# Shaping a nanobody against a probable Fe(2+)-trafficking protein

Let's begin with the surface our nanobody covered. On its target, the probable Fe(2+)-trafficking protein, a loop rich in hydrophobic side chains lay beside a group of helices, with a second loop offering a pair of methionines.

The target: MSRTIFCTFLQREAEGQDFQLYPGELGKRIYNEISKEAWAQWQHKQTMLINEKKLNMMNAEHRKLLEQEMVNFLFEGKEVHIEGYTPEDKK

The starting nanobody: QWQLVESGGGLVQAGGSLRLSCTASGFSLRYFDVGWYRQTAGNEREWVAFILSTGITYYADSVKGRFTISRDNAKNTVYLQMNSLKPEDTAVYYCAAFLSIGLIVSWGQGTPVTVSS

Predicted starting complex, target first:
Amino acid sequence: MSRTIFCTFLQREAEGQDFQLYPGELGKRIYNEISKEAWAQWQHKQTMLINEKKLNMMNAEHRKLLEQEMVNFLFEGKEVHIEGYTPEDKK
Amino acid sequence: QWQLVESGGGLVQAGGSLRLSCTASGFSLRYFDVGWYRQTAGNEREWVAFILSTGITYYADSVKGRFTISRDNAKNTVYLQMNSLKPEDTAVYYCAAFLSIGLIVSWGQGTPVTVSS
């Protein structure tokens, strides 16, 4: 049974993801606000970014860059401001 | 090739314990967040326990206090210690490694766990 959510990226109702894949506040937000369709678009964009920028996925700064790009891609273009967002693993 | 292999599943009596292992080959788990998930027949996969590369852990409410996730970077392995097992813990257990919240690099094949009453 699919779940219907209001997708922040698409600005319409769409099919949500089947389960919460990643824990924490950002993981919950993605589960609640980002549709399967929007997530697939991010996955495609992520692949392009890795290839175009020659990212080394063993490099923590490059992984942090990808997370920031994900937040920008999924939320920034929809007039959403994520105040106080900091990678949760900074500790 | 980059692979994750789960092991340690099997048949156990209720109240018993099992330790699952998720071992990586071809890459180092040191820099990855790793999650354990489980799936029963006819249901969606559900998140069970998660360990960040920093060592921070998360547990689903249904397993909190009974399951412990841990990391041994020298063995390139993440463990799920399952204690006080119940019949409802019966499932195929999967591990997955994440480079970032949006990037899953591998899933294991699954290791079945059966808890008999």

At the outset, the nanobody's framework and CDR2 lay against the target loop carrying Phe19, Leu21, Tyr22 and Pro23, while CDR3 reached toward the helices. I'll number sequentially along each chain, without an antibody scheme.

Nothing was measured in a lab: structures and outcomes alike were computed predictions. Each variant was made by mutating the best nanobody so far, which I'll call the incumbent.

## 1. L99N

Leu99, in CDR3, rested against the target's Met57 and Arg63. With L99N in place, the target was predicted to be engaged less well than by the incumbent. No reliable pose emerged, so I can only suggest that a polar amide replaced leucine's hydrophobic surface poorly. Leucine stayed.

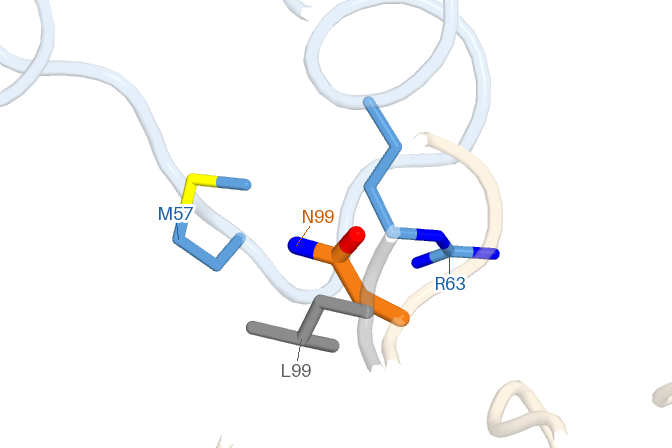
L99N laid onto the earlier pose, with the old side chain gray, the new one orange, and target residues Met57 and Arg63 blue. Here and below, any dashes link polar atoms that lie close in one sampled model; the text counts only contacts that most of the models share.

## 2. I101G

Further along CDR3, Ile101 sat among the target's Tyr22, Leu26 and Met70. The predicted verdict on I101G was a setback. This variant could not be placed confidently either. Removing the side chain probably left a hydrophobic patch uncovered and loosened the loop, and the starting design remained the incumbent.

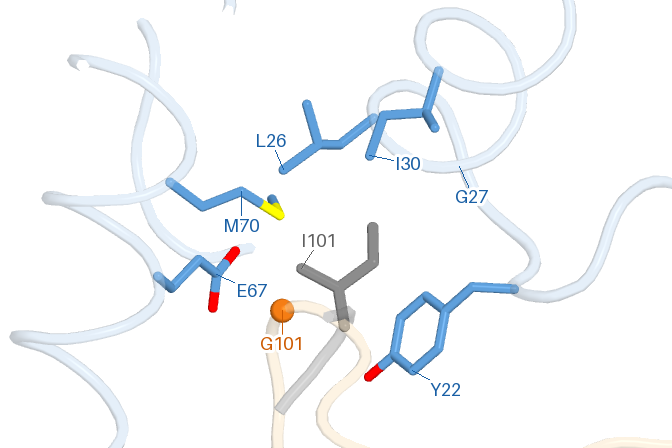
I101G laid onto the earlier pose, near target Tyr22, Leu26 and Met70.

## 3. T57I

Now to CDR2, where Thr57 had no lasting contact with the target. The computed consequence of T57I for complex formation was a gain. Isoleucine found no steady partner either, so the contacts did not explain the result. The mutation was carried forward.

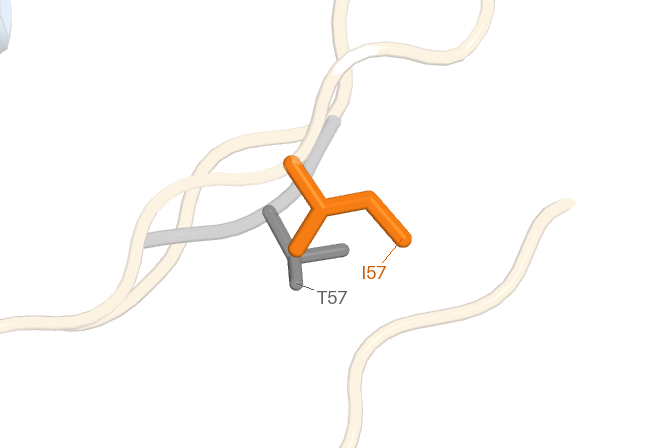
T57I, with no target residue close enough to be drawn.

## 4. Y58D

Next door, Tyr58 lay against the target's Pro23 and Gly24. Applied to the incumbent, Y58D was predicted to disfavor binding heavily, and no dependable pose was found. Aromatic rings stack well on proline, and a short, charged aspartate presumably could not supply that flat face. Tyrosine was kept.

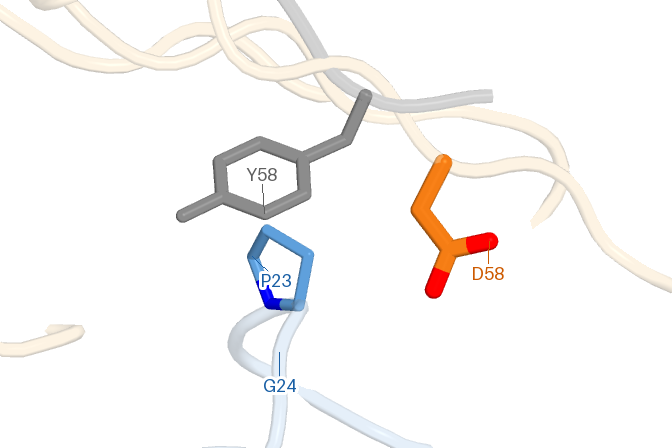
Y58D beside target Pro23 and Gly24.

## 5. Y31E+S100N

The nanobody's Tyr31, in CDR1, only grazed target Arg63, while Ser100 in CDR3 hydrogen-bonded to target Gln46. For Y31E+S100N, binding was expected to be stronger than the incumbent's.

Glu31 formed a salt bridge with Arg63 and leaned on target Met58. Asn100 brushed several target residues, including Tyr22, Gln46 and Leu66. The charge pairing was a tempting explanation, but the mutations arrived together, so neither could claim the credit. Both joined the incumbent.

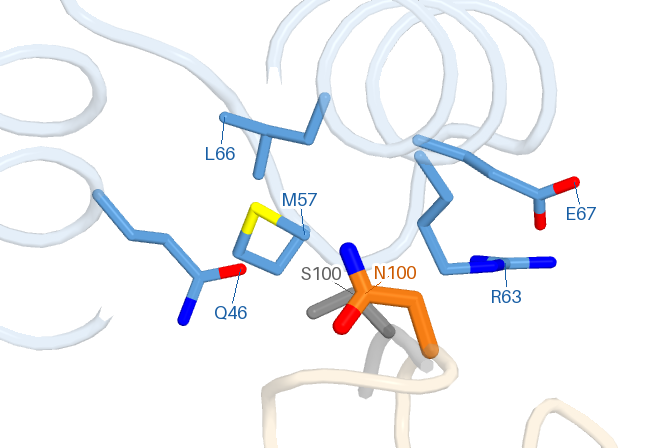
S100N among target Gln46, Met57, Arg63, Leu66 and Glu67.

## 6. F98M+N100V

In CDR3, Phe98 covered the target's Leu21 and Tyr22, and Asn100 had only its glancing contacts. F98M+N100V against the incumbent was a tie in predicted binding.

Met98 retained Tyr22, Val100 met target Arg63, and Leu99 picked up target Met58. Meanwhile, Leu21 lost packing, and the hydrogen bond from Gly102's backbone to target Gln46 disappeared. Gains and losses may have cancelled. Neither mutation was kept.

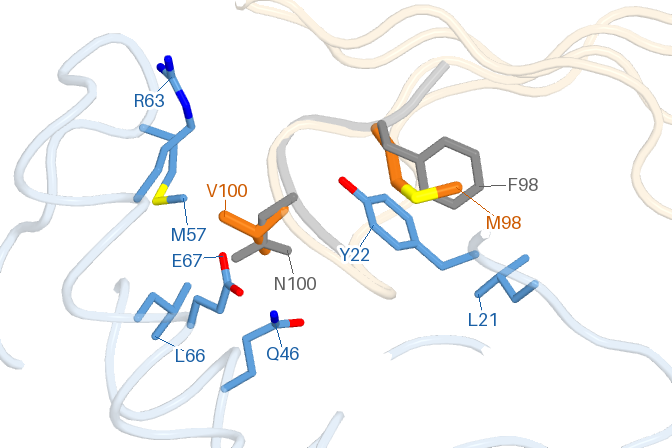
F98M+N100V, with target residues including Leu21, Tyr22 and Arg63.

## 7. F98I

So Phe98 still lay on target Leu21 and Tyr22. With F98I in place, the modelled target was engaged better than by the incumbent.

Curiously, Ile98 made no steady contact. The pose shifted: the nanobody's Asp33 traded its hydrogen bond to Tyr22 for a salt bridge with target Arg63, taking over from Glu31. Its Arg30 reached target Met58, and its Glu44 reached target Phe19. Perhaps a compact, branched side chain let the nanobody settle differently. This became the incumbent.

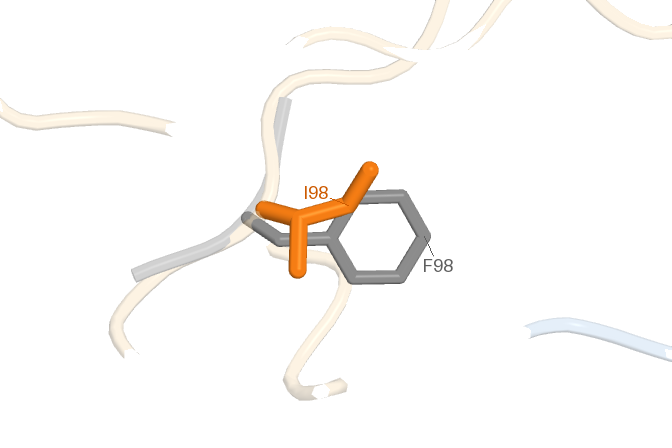
F98I, with the old binder laid onto the new pose and no target residue near enough to draw.

## 8. I101F

Ile101 now nestled among target Tyr22, Arg63, Leu66, Glu67 and Met70, its backbone hydrogen-bonded to target Gln43 and Gln46. In sum, I101F was a predicted setback.

The ring reached target Leu26 but gave up Arg63, Leu66 and the backbone bonds. The pose moved, and Arg63 passed from the nanobody's Asp33 back to Glu31. Phenylalanine was probably the wrong shape for this niche, and isoleucine stayed.

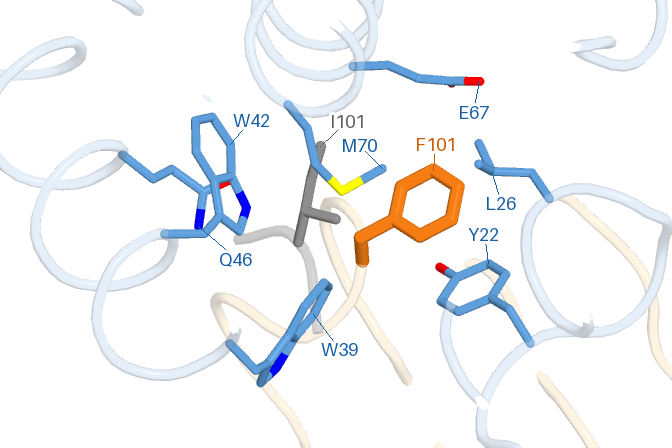
I101F, with target residues including Tyr22, Leu26, Glu67 and Met70.

## 9. E31D+L103N

Glu31 in CDR1 leaned on target Met58, and Leu103 in CDR3 just skimmed target Gln43. For predicted complex formation, E31D+L103N made no real difference. The shorter Asp31 touched Met58 only lightly, and Asn103 skimmed Gln43 as leucine had. Apparently neither change disturbed anything essential. The incumbent stood.

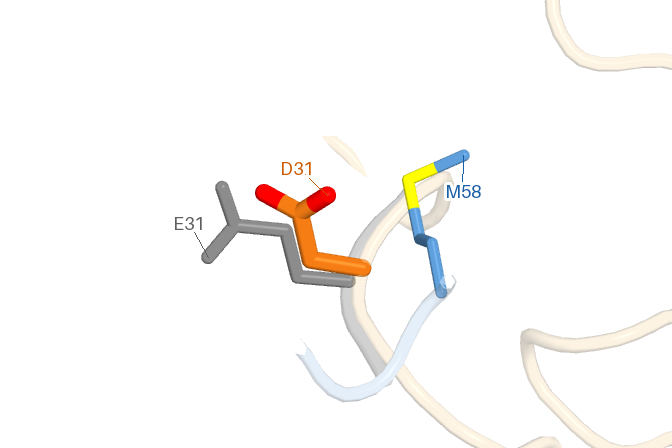
E31D beside target Met58.

## 10. E31V+F50V

This variant changed Glu31, still on target Met58, along with CDR2's Phe50, which lay on target Pro23. Applied to the incumbent, E31V+F50V strongly disfavored modelled binding.

Both valines kept those partners, and Val31's backbone hydrogen-bonded to target Arg63. But the nanobody shifted, breaking its Asp33 salt bridge and Arg30's contact with Met58. The lost charge, the lost ring, or both could have been responsible. The pair was dropped.

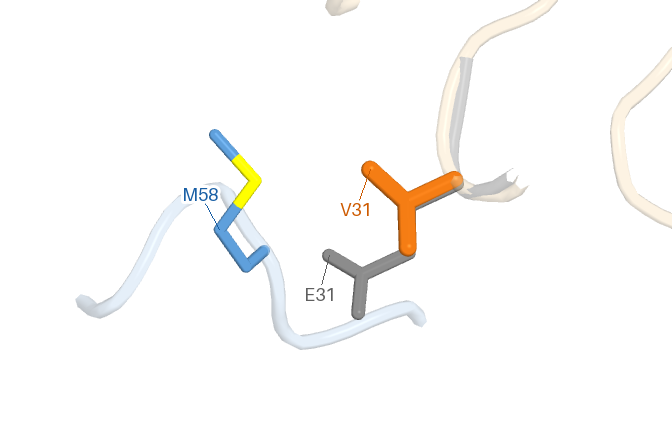
E31V near target Met58, with the old binder laid onto the new pose.

## 11. L52W

Leu52, in CDR2, lay along target Arg63. For L52W, expected binding was weaker than the incumbent's. Tryptophan still touched Arg63, but the nanobody's Thr54 and Ile101 no longer did, and its Glu44 left target Phe19. The bulky indole may have crowded its neighbors away from the arginine. Leucine remained.

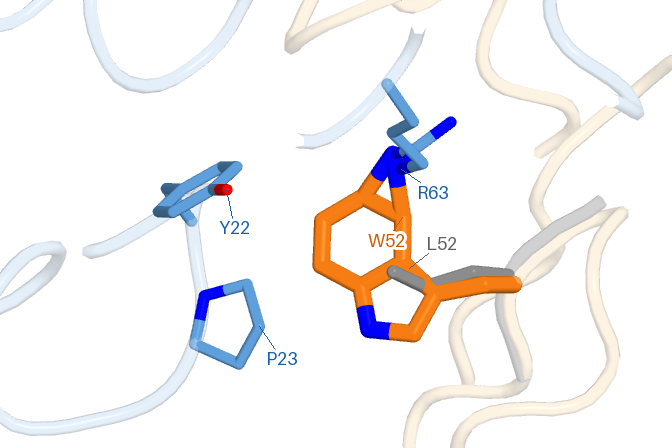
L52W with target Tyr22, Pro23 and Arg63.

## 12. S28T

Ser28, in CDR1, had no consistent partner on the target. Between S28T and the incumbent, predicted binding came out even. Threonine found no partner either, and although the nanobody's Glu44 slipped off target Phe19, a conservative change outside the interface plausibly mattered little. Serine was retained.

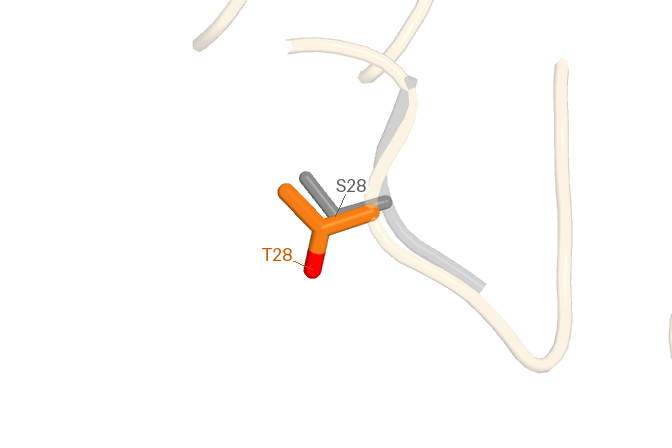
S28T, with no target residue within drawing distance.

## 13. R30W+G102F

CDR1's Arg30 rested on target Met58, and CDR3's Gly102 hydrogen-bonded through its backbone to target Trp39. With R30W+G102F in place, predicted engagement was far poorer than the incumbent's.

Trp30 made no stable contact, while Phe102 pressed into target Tyr22, Leu26, Gly27, Ile30, Trp39 and Met70. The pose changed, and both the backbone bond and the Asp33 salt bridge went. The new packing seemingly could not repay those losses, though this pair alone could not apportion blame. Neither was kept.

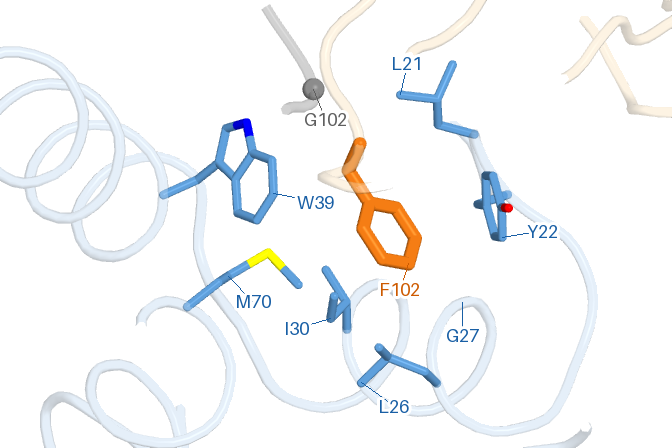
G102F among target residues including Tyr22, Leu26, Ile30 and Trp39.

## 14. I101L

Back to Ile101, wedged between target Tyr22 and the helix bearing Leu66 and Met70. The computed verdict on I101L was a setback.

Leucine preserved all those partners and the backbone bonds, even adding packing with target Gln46 and Met57, while framework Trp47 gained a hydrogen bond to target Gln20. The contacts therefore did not explain the loss. Possibly isoleucine's branching near the backbone shaped the loop better. It stayed.

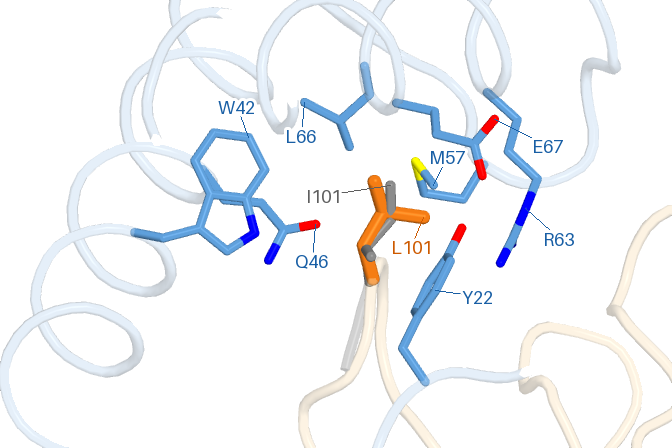
I101L, with target residues including Tyr22, Gln46, Met57 and Leu66.

## 15. T54S+N100T

Thr54 in CDR2 touched target Met58, Ala60 and Arg63, while Asn100 in CDR3 lay against target Gln46 and Ile50. The predicted consequence of T54S+N100T for complex formation was a large loss.

Ser54, lacking threonine's methyl group, held no steady contact, and Thr100 made only faint ones. The nanobody moved, with Glu31 replacing Asp33 on Arg63. Either small change might have removed a support for the pose. The incumbent held.

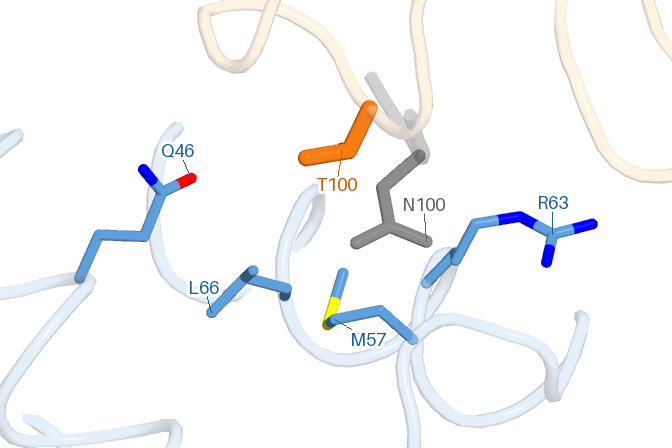
N100T near target Gln46, Met57, Arg63 and Leu66, with the old binder laid onto the new pose.

## 16. R30S+Y58H

Here CDR1's Arg30 sat on target Met58, and CDR2's Tyr58 on target Pro23. Applied to the incumbent, R30S+Y58H was computed to disfavor binding sharply, leaving no trustworthy pose. Histidine, like aspartate earlier, may have been too small and polar to cover the proline, but shortening Arg30 could also have contributed. Both mutations were discarded.

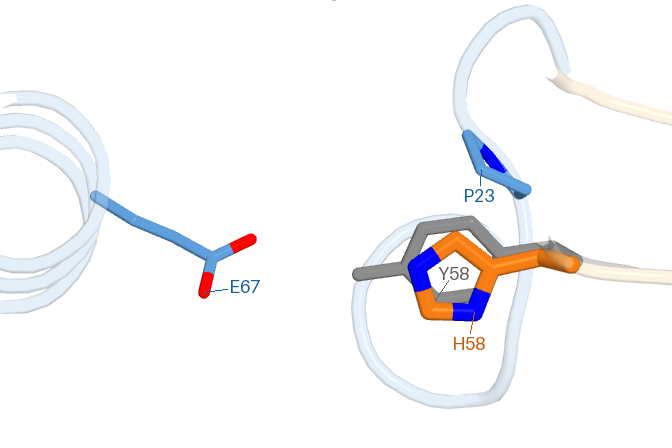
Y58H laid onto the earlier pose, with target Pro23 and Glu67.

## 17. G102M

Gly102, you'll recall, met target Trp39 through a backbone hydrogen bond. For G102M, binding was expected to be much weaker than the incumbent's.

The Met102 backbone bonded to target Gln43 instead. As the pose shifted, Asp33 lost target Arg63, Arg30 lost target Met58, and Trp47 lost target Gly24. Even a flexible side chain appeared hard to accommodate, and glycine remained.

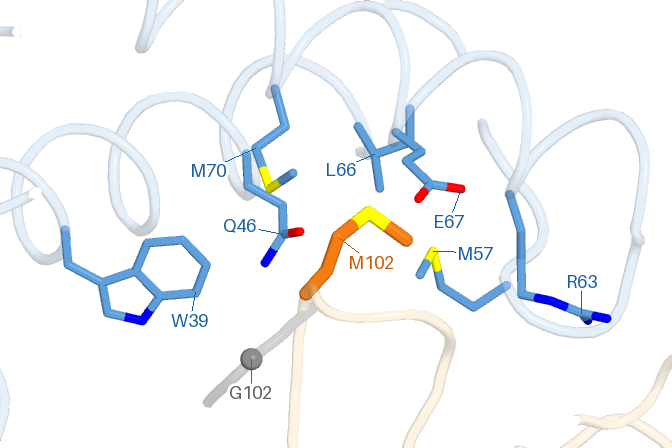
G102M, with target residues including Trp39, Gln46 and Met70.

## 18. G102F

Now the same glycine, with its bond to target Trp39, became phenylalanine while Arg30 was left alone. In G102F versus the incumbent, the predicted advantage went to the incumbent by a wide margin.

The ring packed extensively, against target Leu21, Tyr22, Ile30 and Trp39 among others, yet the backbone bond and the Asp33 salt bridge vanished again. So G102F sufficed for a large loss without R30W, probably by displacing the nanobody. It was not adopted.

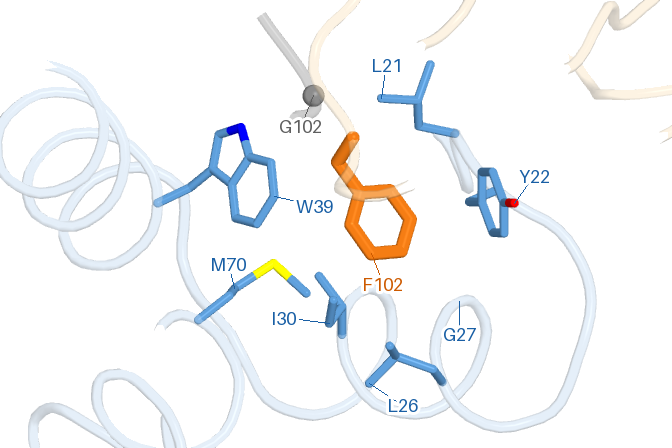
G102F among target residues including Leu21, Tyr22, Trp39 and Met70.

## 19. I101P+G102S

Ile101 filled its niche beside target Tyr22 and Met70, and together with Gly102 made backbone bonds to target Gln43, Gln46 and Trp39. With I101P+G102S in place, the target was predicted to be engaged far less well than by the incumbent.

Pro101 kept some packing, and Ser102 touched Trp39 and hydrogen-bonded to target Trp42 and Gln46. But the original backbone bonds were gone, and the shifted pose lacked the Asp33 salt bridge. Proline's rigidity and missing amide hydrogen, or the loss of glycine's freedom, may have reshaped the loop. The incumbent stayed.

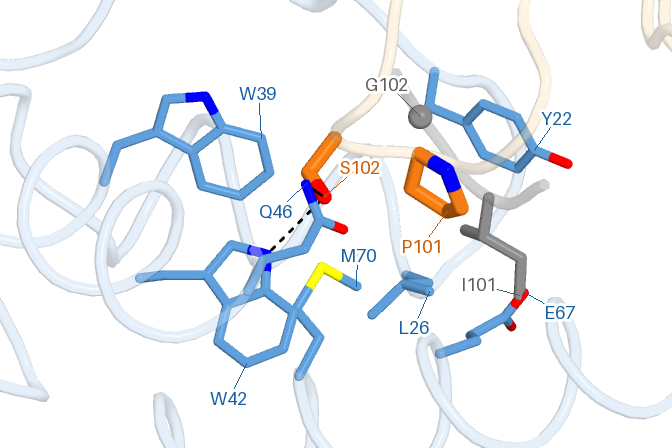
I101P+G102S near target Tyr22, Trp39, Trp42 and Gln46, with the old binder laid onto the new pose.

## What this target wanted

The best design carried Y31E+T57I+F98I+S100N. It was predicted to bind far better than the starting nanobody, with a confidently modelled interface.

Its sequence: QWQLVESGGGLVQAGGSLRLSCTASGFSLREFDVGWYRQTAGNEREWVAFILSTGIIYYADSVKGRFTISRDNAKNTVYLQMNSLKPEDTAVYYCAAILNIGLIVSWGQGTPVTVSS

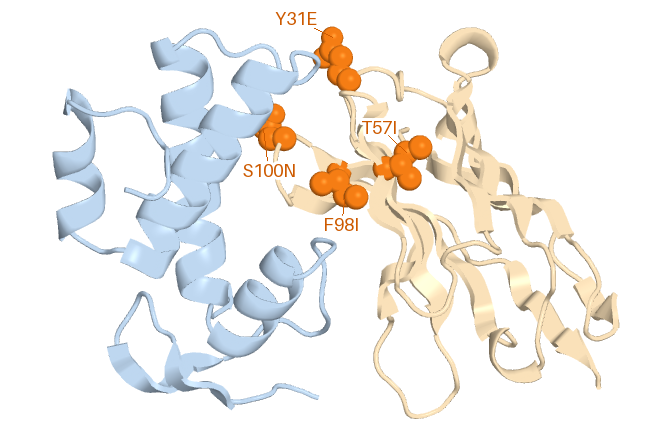
The whole final complex, with the target pale blue, the binder pale orange, and side chains that differ from the start as orange spheres.

So what should you take home? In CDR3, the predictions favored isoleucine at 101 and glycine at 102, their backbone bonded to the target's Trp39, Gln43 and Gln46. They also preferred isoleucine to the original residues at 57 and 98, though neither made steady contact.

Around target Arg63, they favored a salt bridge from Asp33, flanked by modestly sized Leu52 and Thr54. Arg30 and an acidic residue at 31 lay on target Met58, and Asn100 on target Gln46 and Ile50, although positions 30, 31, 54 and 100 were only changed in pairs. Aromatic residues covered the target's hydrophobic loop: the nanobody's Trp47, Phe50 and Tyr58 on Pro23, and its Tyr37 and Trp107 on Phe19.

The predictions argued against bulk at 52 or 102, smaller polar residues at 58, asparagine at 99 in the starting pose, and every replacement tried at 101. Above all, they favored preserving the backbone bonds and the Asp33 salt bridge over adding hydrophobic contact at their expense.